# Reading a nanobody interface on an Acinetobacter DUF4760 protein

An aspartate in a short loop between two helices was the most distinctive residue of this site, a negative charge with both an arginine and another aspartate from the binder close beside it. It belonged to the target, a DUF4760 domain-containing protein from Acinetobacter. The binder was a nanobody (VHH).

Target sequence: MASEEIIWLGVSLGTWIQSASVVVAACALFFNALQVRAVKTQNIQNEKKARQRATIDLALHERIDTKFIECRKKFAELRDQDRLTALACEKDNKLDNDAIMGFLNHYEFLACGIFEEAIDGELYKRMMKTSVIRDFDSLKPYIMEIRNQRKNQNIYCEIEKLVDQWR

Starting nanobody sequence: EVQLVESGGGVVQPGGSLRLSCAASGFNFEYSVMSWVRQAPGKGPEWVSRIYGRSGVTYYADSVKGRFTISRDNSKNTLYLQMNSLRPEDTALYYCARWSDRGGRFSSSSQGTLVTVSS

The predicted pose of the binder on its target:
Amino acid sequence: MASEEIIWLGVSLGTWIQSASVVVAACALFFNALQVRAVKTQNIQNEKKARQRATIDLALHERIDTKFIECRKKFAELRDQDRLTALACEKDNKLDNDAIMGFLNHYEFLACGIFEEAIDGELYKRMMKTSVIRDFDSLKPYIMEIRNQRKNQNIYCEIEKLVDQWR
Amino acid sequence: EVQLVESGGGVVQPGGSLRLSCAASGFNFEYSVMSWVRQAPGKGPEWVSRIYGRSGVTYYADSVKGRFTISRDNSKNTLYLQMNSLRPEDTALYYCARWSDRGGRFSSSSQGTLVTVSS
Repeated sequence: MASEEIIWLGVSLGTWIQSASVVVAACALFFNALQVRAVKTQNIQNEKKARQRATIDLALHERIDTKFIECRKKFAELRDQDRLTALACEKDNKLDNDAIMGFLNHYEFLACGIFEEAIDGELYKRMMKTSVIRDFDSLKPYIMEIRNQRKNQNIYCEIEKLVDQWR
Repeated sequence: EVQLVESGGGVVQPGGSLRLSCAASGFNFEYSVMSWVRQAPGKGPEWVSRIYGRSGVTYYADSVKGRFTISRDNSKNTLYLQMNSLRPEDTALYYCARWSDRGGRFSSSSQGTLVTVSS
């Protein structure tokens, strides 16, 4: 019955093997925790880069998209002719109203995207603050008339909230 | 270049009537949004009525609804305010204003016309 236990430093070999296994398991858990933290950090950075890219792509799209450019041109034309606010009551002028509503829908979706953190609001603000506030100030009476006609005060409220924050 | 000249003010007794006129020039009156605003002594400006250009849609402040009628004659570039059943609280300086989409405000280049309602 060879039950020789190898004892080293007063501790059996079996105990040393158990201790080494615990140390290895602890090291593995520690390295796994480091890897999880590294992945989380990379995901946060990737989300930030994705928002910045989406913001730059949106700004570029506003300069090259033919339909948006046409809506912007119609807005500027009507504003400069002092016809913009009057248009809200010209229900038979569907083409011009659709262009103004398209321009407004863009700003409303932009505002929603900023509040939902799909768009980098501070980056977009640095590029566009002055023009967005100016455009909204010209559009506000049109918006108010549409709200009155439809009896809904929430129409285009997200762009209004954004402009109020940016002042 | 934009000019607005009011007329038709005066002194009337309670229950009386007046018709205000506003002669306009220097802009496209037919498409304009026009408004009447009044300012009583010692008070801030109060919006009275608004009329849209091509559509002719009108709005009134609750204080004047049913008593005042805003109208326009695009062939004469003239805005009107028919005021009936006048009350002492209608006493004010009345002026017309044009909406400026570019400026984002109603603007007036006129001195207005005084309406006094007293016995």

All structures were computed, and the effect of each replacement was judged from a model's assessment of the interface, with nothing measured. Numbering ran sequentially along each chain and followed no antibody scheme. Each mutant was made from the best design so far, the incumbent, and compared with it.

In the starting model, the nanobody's third hypervariable loop, CDR3, lay against target residues R79 to T85, which included that aspartate, D82. Binder R98 formed a salt bridge with it, while binder W99 rested on target T85 and P141. The CDR2 region faced target A86, C89, E145 and N148, and CDR1 touched target R83, T85 and A86.

## Around the target's R83 and C89

The first mutant combined R to S at position 54 with D to I at position 101. Binder R54 had sat near target R83, another positive charge. Binder D101 had nestled against target R79, D82 and L84, hydrogen bonding to the target backbone from R83 to T85 and to the T85 side chain, while its own backbone bonded to target D82 and S138.

The pair was predicted to be very harmful, and the nanobody could no longer be placed reliably. An isoleucine side chain cannot accept hydrogen bonds, so loss of that network was a plausible cause, but the two replacements were not separated.

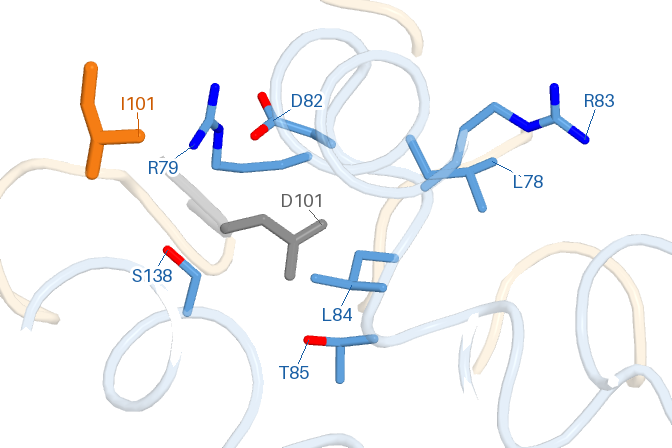
D to I at position 101 is overlaid on the incumbent's pose, with the old side chain gray, the new one orange, and target residues including R79, D82, R83, L84 and T85 blue. Dashes in these pictures mark polar contacts in a single prediction; some don't hold up in repeat predictions, and the text doesn't count them.

Next came V to T at position 57, where the binder's valine had leaned on target C89. This was predicted to be harmless but brought no gain, so the incumbent stayed. The threonine only grazed target E145 and N148. Nearby, binder Y52 traded target A86 and C89 for P141, binder Y31 reached target A86, and binder Y59 lost its hydrogen bond to target E145. The gains and losses apparently balanced.

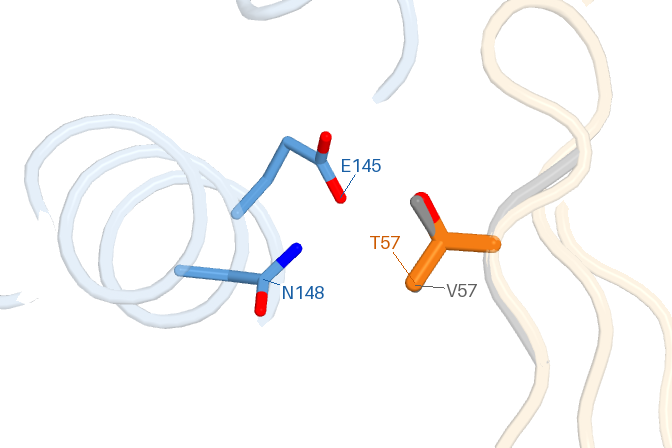
V to T at position 57 is shown with target E145 and N148, the old binder laid onto the new pose.

## The far end of CDR3

One mutant paired G to P at position 104 with F to Y at position 106. The glycine had just brushed target D137, and the phenylalanine had made no lasting contact. Together they were predicted to be strongly harmful, leaving no dependable binding pose. So little contact was at stake that a change in loop shape seemed the likelier explanation.

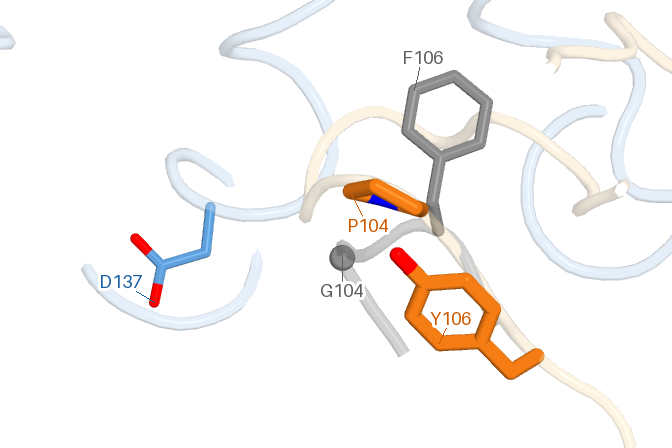
G to P at position 104 and F to Y at position 106 are overlaid on the incumbent's pose, with target D137.

G to P at position 104 was also made alone, replacing the same glycine near target D137. It too was predicted to be very harmful, with no trustworthy pose, so the proline was sufficient to do the damage. Glycine allows backbone angles that other residues resist, whereas proline locks its backbone in a ring, and CDR3 may have needed the glycine's freedom.

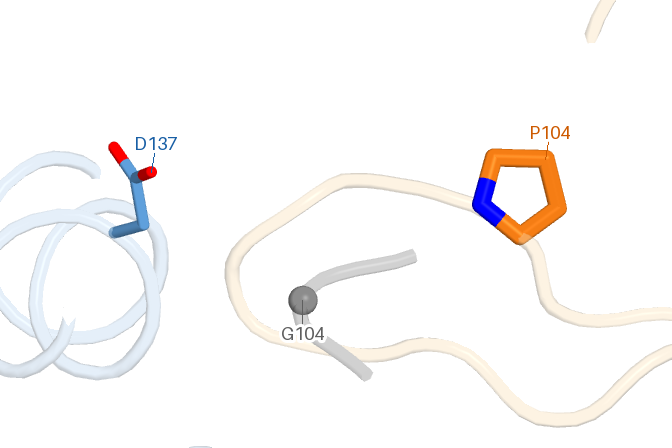
G to P at position 104 is overlaid on the incumbent's pose near target D137.

## CDR2 and CDR1 against the helices

Y to F at position 59 removed the hydroxyl from a binder tyrosine that had lain against target E145 and hydrogen bonded to both E145 and N148. The replacement was predicted to be harmful, and the docking became uncertain. Because phenylalanine keeps the ring, the hydroxyl's bonds to this polar patch were probably what mattered.

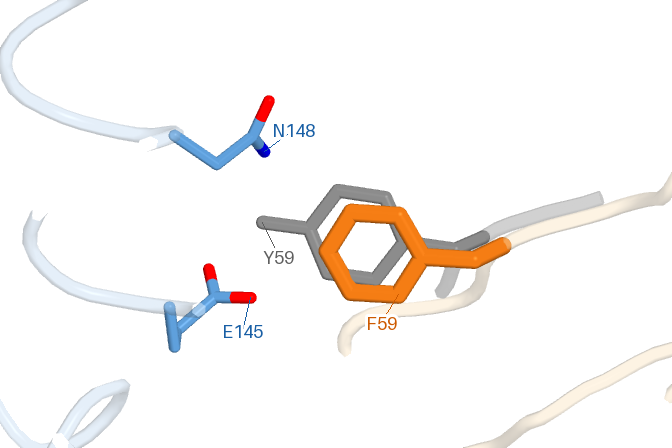
Y to F at position 59 is shown with target E145 and N148.

R to N at position 54 took away the binder's positive charge beside target R83. The prediction was that this was severely harmful, and no convincing complex emerged. Relieving a repulsion might have been expected to help, so the contacts did not explain the result. It also cautioned against blaming the first mutant's loss entirely on position 101.

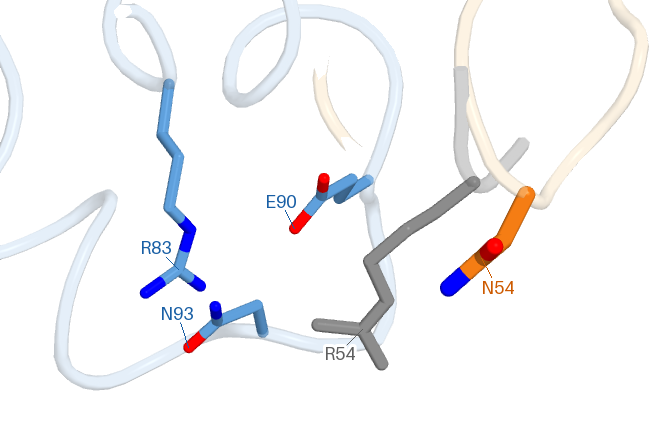
R to N at position 54 is overlaid on the incumbent's pose with target R83, E90 and N93.

Another mutant joined Y to V at position 52 with Y to Q at position 59. Binder Y52 had spread across target T85, A86, C89 and E145, hydrogen bonding to the last, while binder Y59 had bonded to target E145 and N148. The combination was predicted to be harmful and gave no reliable pose. Valine may have been too short to span the two helices, and glutamine a poor substitute for a rigid ring, though their shares were unknown.

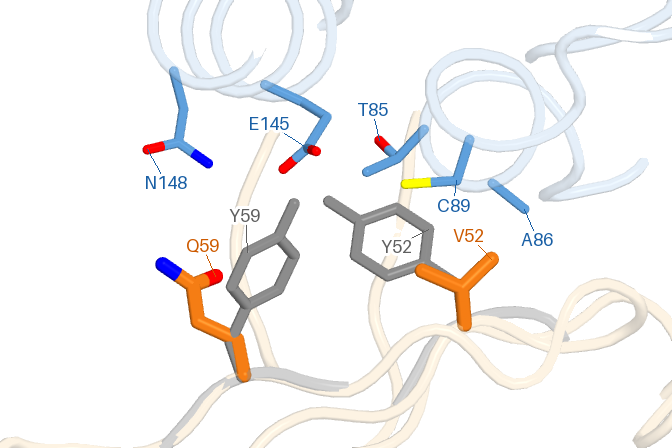
Y to V at position 52 and Y to Q at position 59 are overlaid on the incumbent's pose with target T85, A86, C89, E145 and N148.

In CDR1, Y to W at position 31 enlarged a ring that had rested on target R83. It was predicted to be harmless, with no clear advantage, and was not kept. The tryptophan still met target R83 and also reached target E90. Either aromatic face seemed adequate against the arginine.

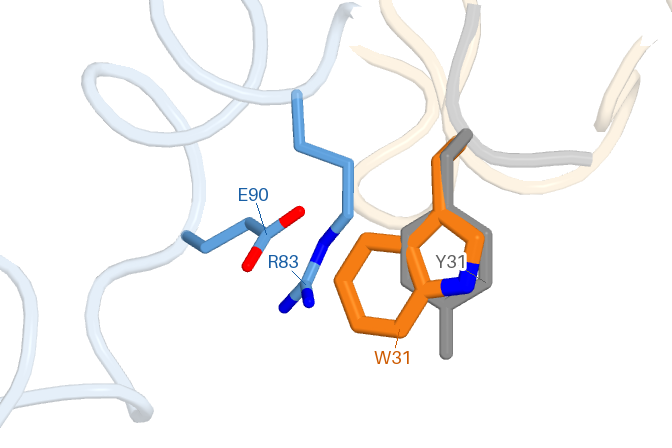
Y to W at position 31 is shown with target R83 and E90.

## Partners of the target's D80 and E145

R to Y at position 102 was combined with G to K at position 104. The arginine had formed a salt bridge with target D80, and the glycine had lightly touched target D137. This mutant was predicted to be highly harmful, and its placement was unresolved. The lost charge pair, the bulky ring or the lost glycine could each have contributed.

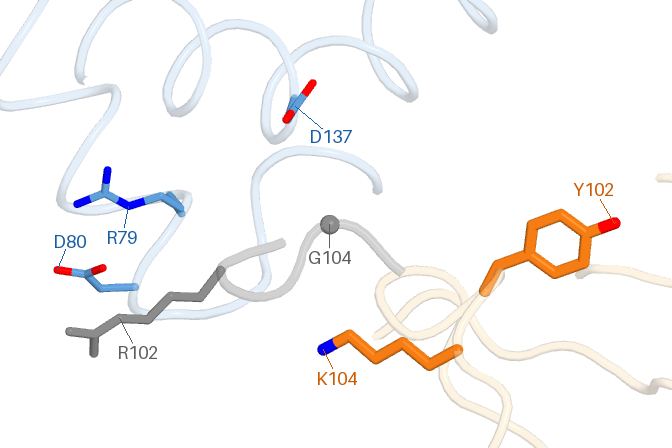
R to Y at position 102 and G to K at position 104 are overlaid on the incumbent's pose with target R79, D80 and D137.

R to T at position 102 changed only the salt bridge partner of target D80. Threonine was predicted to be harmful, and no firm pose was found. Presumably this short, branched side chain gave up the arginine's interaction without fitting well enough to supply another.

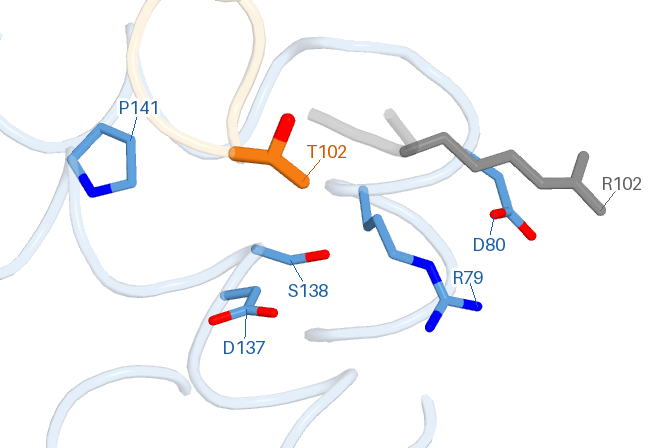
R to T at position 102 is overlaid on the incumbent's pose with target R79, D80, D137, S138 and P141.

Y to N at position 52 put a small amide in place of the ring covering target T85, A86, C89 and E145. The effect was predicted to be very harmful, with no credible pose to inspect. Asparagine can hydrogen bond, but it was probably too short and too polar for a surface partly formed by alanine and cysteine.

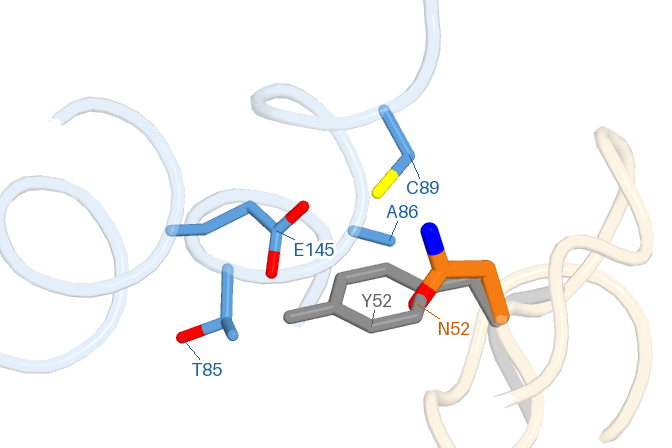
Y to N at position 52 is overlaid on the incumbent's pose with target T85, A86, C89 and E145.

## CDR3 from position 102 to 106

With the starting design still the incumbent, R to S at position 102 was paired with F to Y at position 106. The arginine had bridged to target D80, whereas the phenylalanine had no consistent target partner. The pair was predicted to be helpful, and both replacements passed into a new incumbent.

Binder S102 sat against target D80, made a backbone-to-backbone hydrogen bond with target R79, and bonded to target D82 through both backbone and side chain. Binder S100 also gained a hydrogen bond to target D82, while binder Y106 found no regular contact. Serine, smaller than threonine and unbranched, may have let the loop settle closely enough to repay the lost salt bridge. The contacts pointed to position 102, but neither replacement was tested alone.

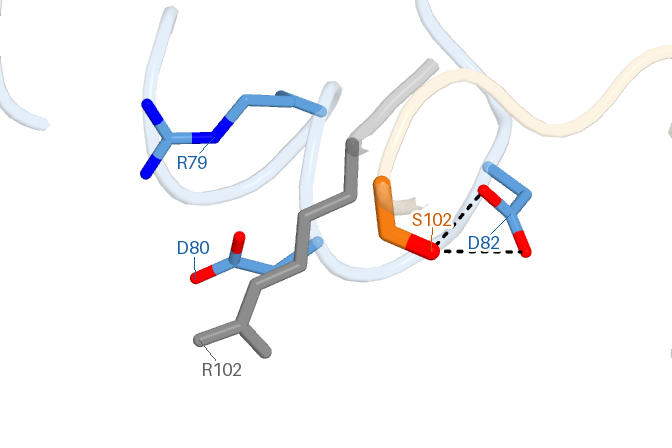
R to S at position 102 is shown with target R79, D80 and D82.

G to L at position 104 replaced a glycine that now had no persistent contact with the target. Leucine was predicted to be strongly harmful, and the complex lost its defined pose. As with proline, the likely problem was the loop's backbone geometry or a lack of room for a side chain.

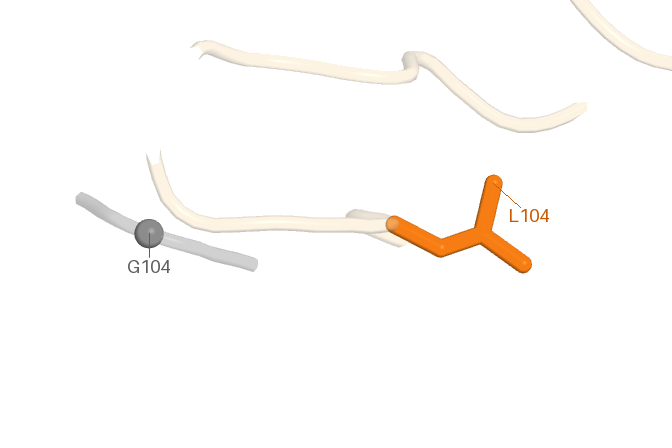
G to L at position 104 is overlaid on the incumbent's pose, with no target residue near enough to draw.

G to K at position 103 altered the neighbouring glycine, which likewise had no stable target contact. This replacement was predicted to be helpful and was carried forward. The lysine made no lasting contact itself, although binder R98 now pressed against target D82 in addition to their salt bridge. An effect on loop shape, or extra positive charge near an acidic patch, was possible, but the contacts did not settle the cause.

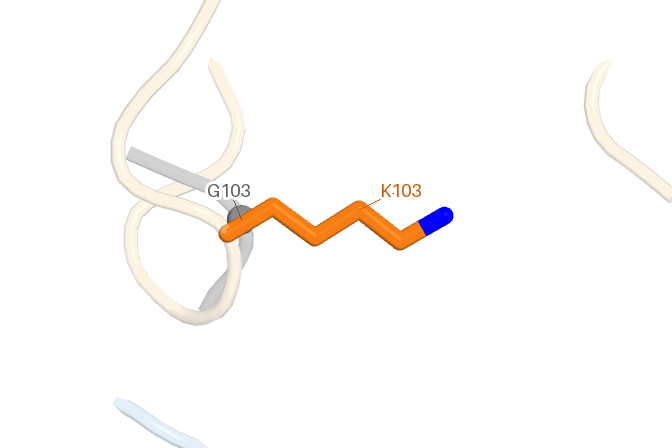
G to K at position 103 is shown, with no target residue near enough to draw.

G to L at position 104 was then repeated beside the new K103, the glycine still lacking a regular target partner. Once more it was predicted to be very harmful, without a dependable pose. The apparent need for glycine here had survived the change next door.

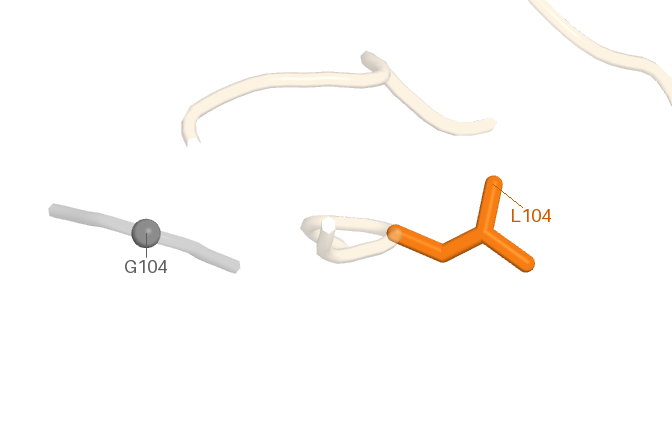
G to L at position 104 is overlaid on the pose of the K103 incumbent, with no target residue close enough to appear.

## CDR2 across the target's C89 and E145

V to T at position 57 was tried on this incumbent, where the valine still touched target C89. Again it was predicted to be harmless, and valine was retained. This time the threonine kept the contact with target C89, suggesting that a similar shape sufficed despite the added hydroxyl.

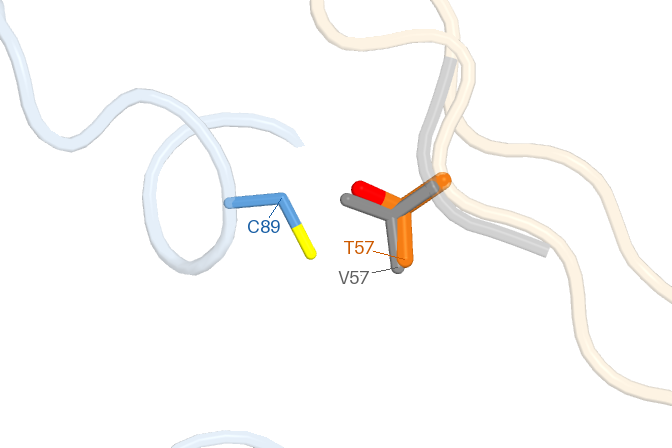
V to T at position 57 is shown with target C89.

Y to Q at position 52 came together with Y to H at position 59. Binder Y52 had covered target T85, A86, C89 and E145 and bonded to E145, while binder Y59 had both touched and bonded to target E145 and N148. These replacements were predicted to be severely harmful, and the nanobody had no secure placement. Glutamine may have been too polar for its patch and histidine too short to reproduce the hydroxyl's bonds, but the effects could not be separated.

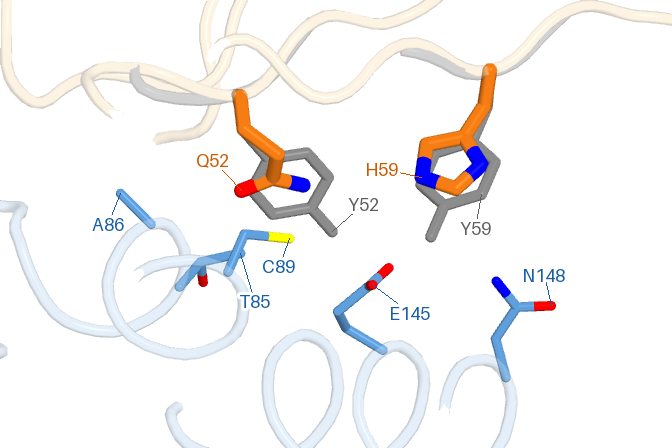
Y to Q at position 52 and Y to H at position 59 are overlaid on the incumbent's pose with target T85, A86, C89, E145 and N148.

Y to M at position 52 exchanged the same ring, with its contacts on target T85, A86 and C89 and its hydrogen bond to target E145, for a flexible thioether. Methionine was predicted to be helpful, and the mutant became the incumbent. It lay against target T85, C89 and E145, giving up both the A86 contact and the hydrogen bond. Reach and a largely nonpolar surface therefore seemed to matter most: tyrosine and methionine offered both, while valine, asparagine and glutamine each lacked at least one.

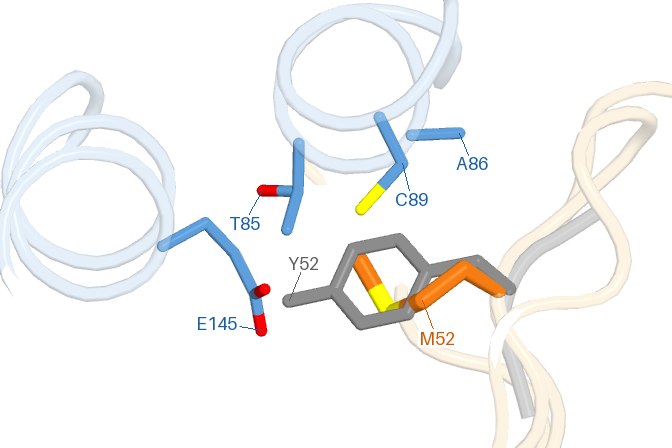
Y to M at position 52 is shown with target T85, A86, C89 and E145.

## The whole interface

The best design overall carried Y to M at position 52, R to S at position 102, G to K at position 103 and F to Y at position 106. It was predicted to be far better than the start, although its modelled interface was only moderately confident.

Final nanobody sequence: EVQLVESGGGVVQPGGSLRLSCAASGFNFEYSVMSWVRQAPGKGPEWVSRIMGRSGVTYYADSVKGRFTISRDNSKNTLYLQMNSLRPEDTALYYCARWSDSKGRYSSSSQGTLVTVSS

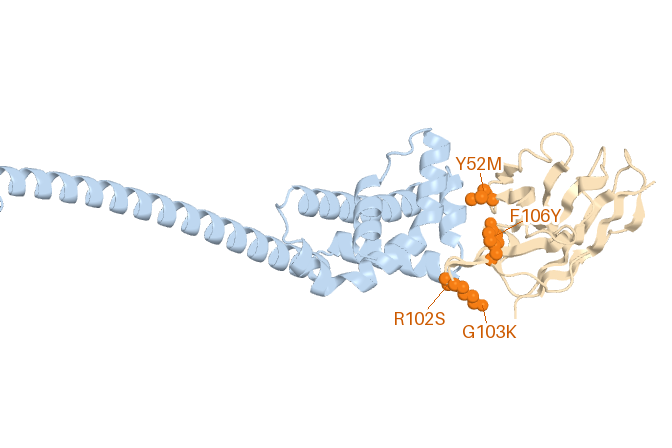
The whole final complex is shown with the target pale blue, the binder pale orange, and the side chains that differ from the start as orange spheres.

The predictions favored a close polar fit between CDR3 and the target's D82 loop. Binder R98 supplied a salt bridge to D82, binder S100 and S102 supplied hydrogen bonds, and binder D101 held the target backbone from R83 to T85, with binder W99 alongside on target T85 and P141. Of these positions, only 102 was varied alone. Serine there was favored in company with Y106, whereas threonine alone was disfavored. Lysine suited binder position 103, but every mutant that lost G104 fared much worse.

Across the target's helices, the predictions favored a long, mostly nonpolar side chain at binder position 52 and a tyrosine with its hydroxyl at position 59. Both met target E145, which in the final model also formed a salt bridge with binder R50. Binder position 31 accepted tyrosine or tryptophan, and position 57 valine or threonine. The changes to avoid, by these predictions, were short or amide side chains at position 52, loss of the tyrosine at 59, and replacement of binder R54 or G104, however dispensable their contacts made them look.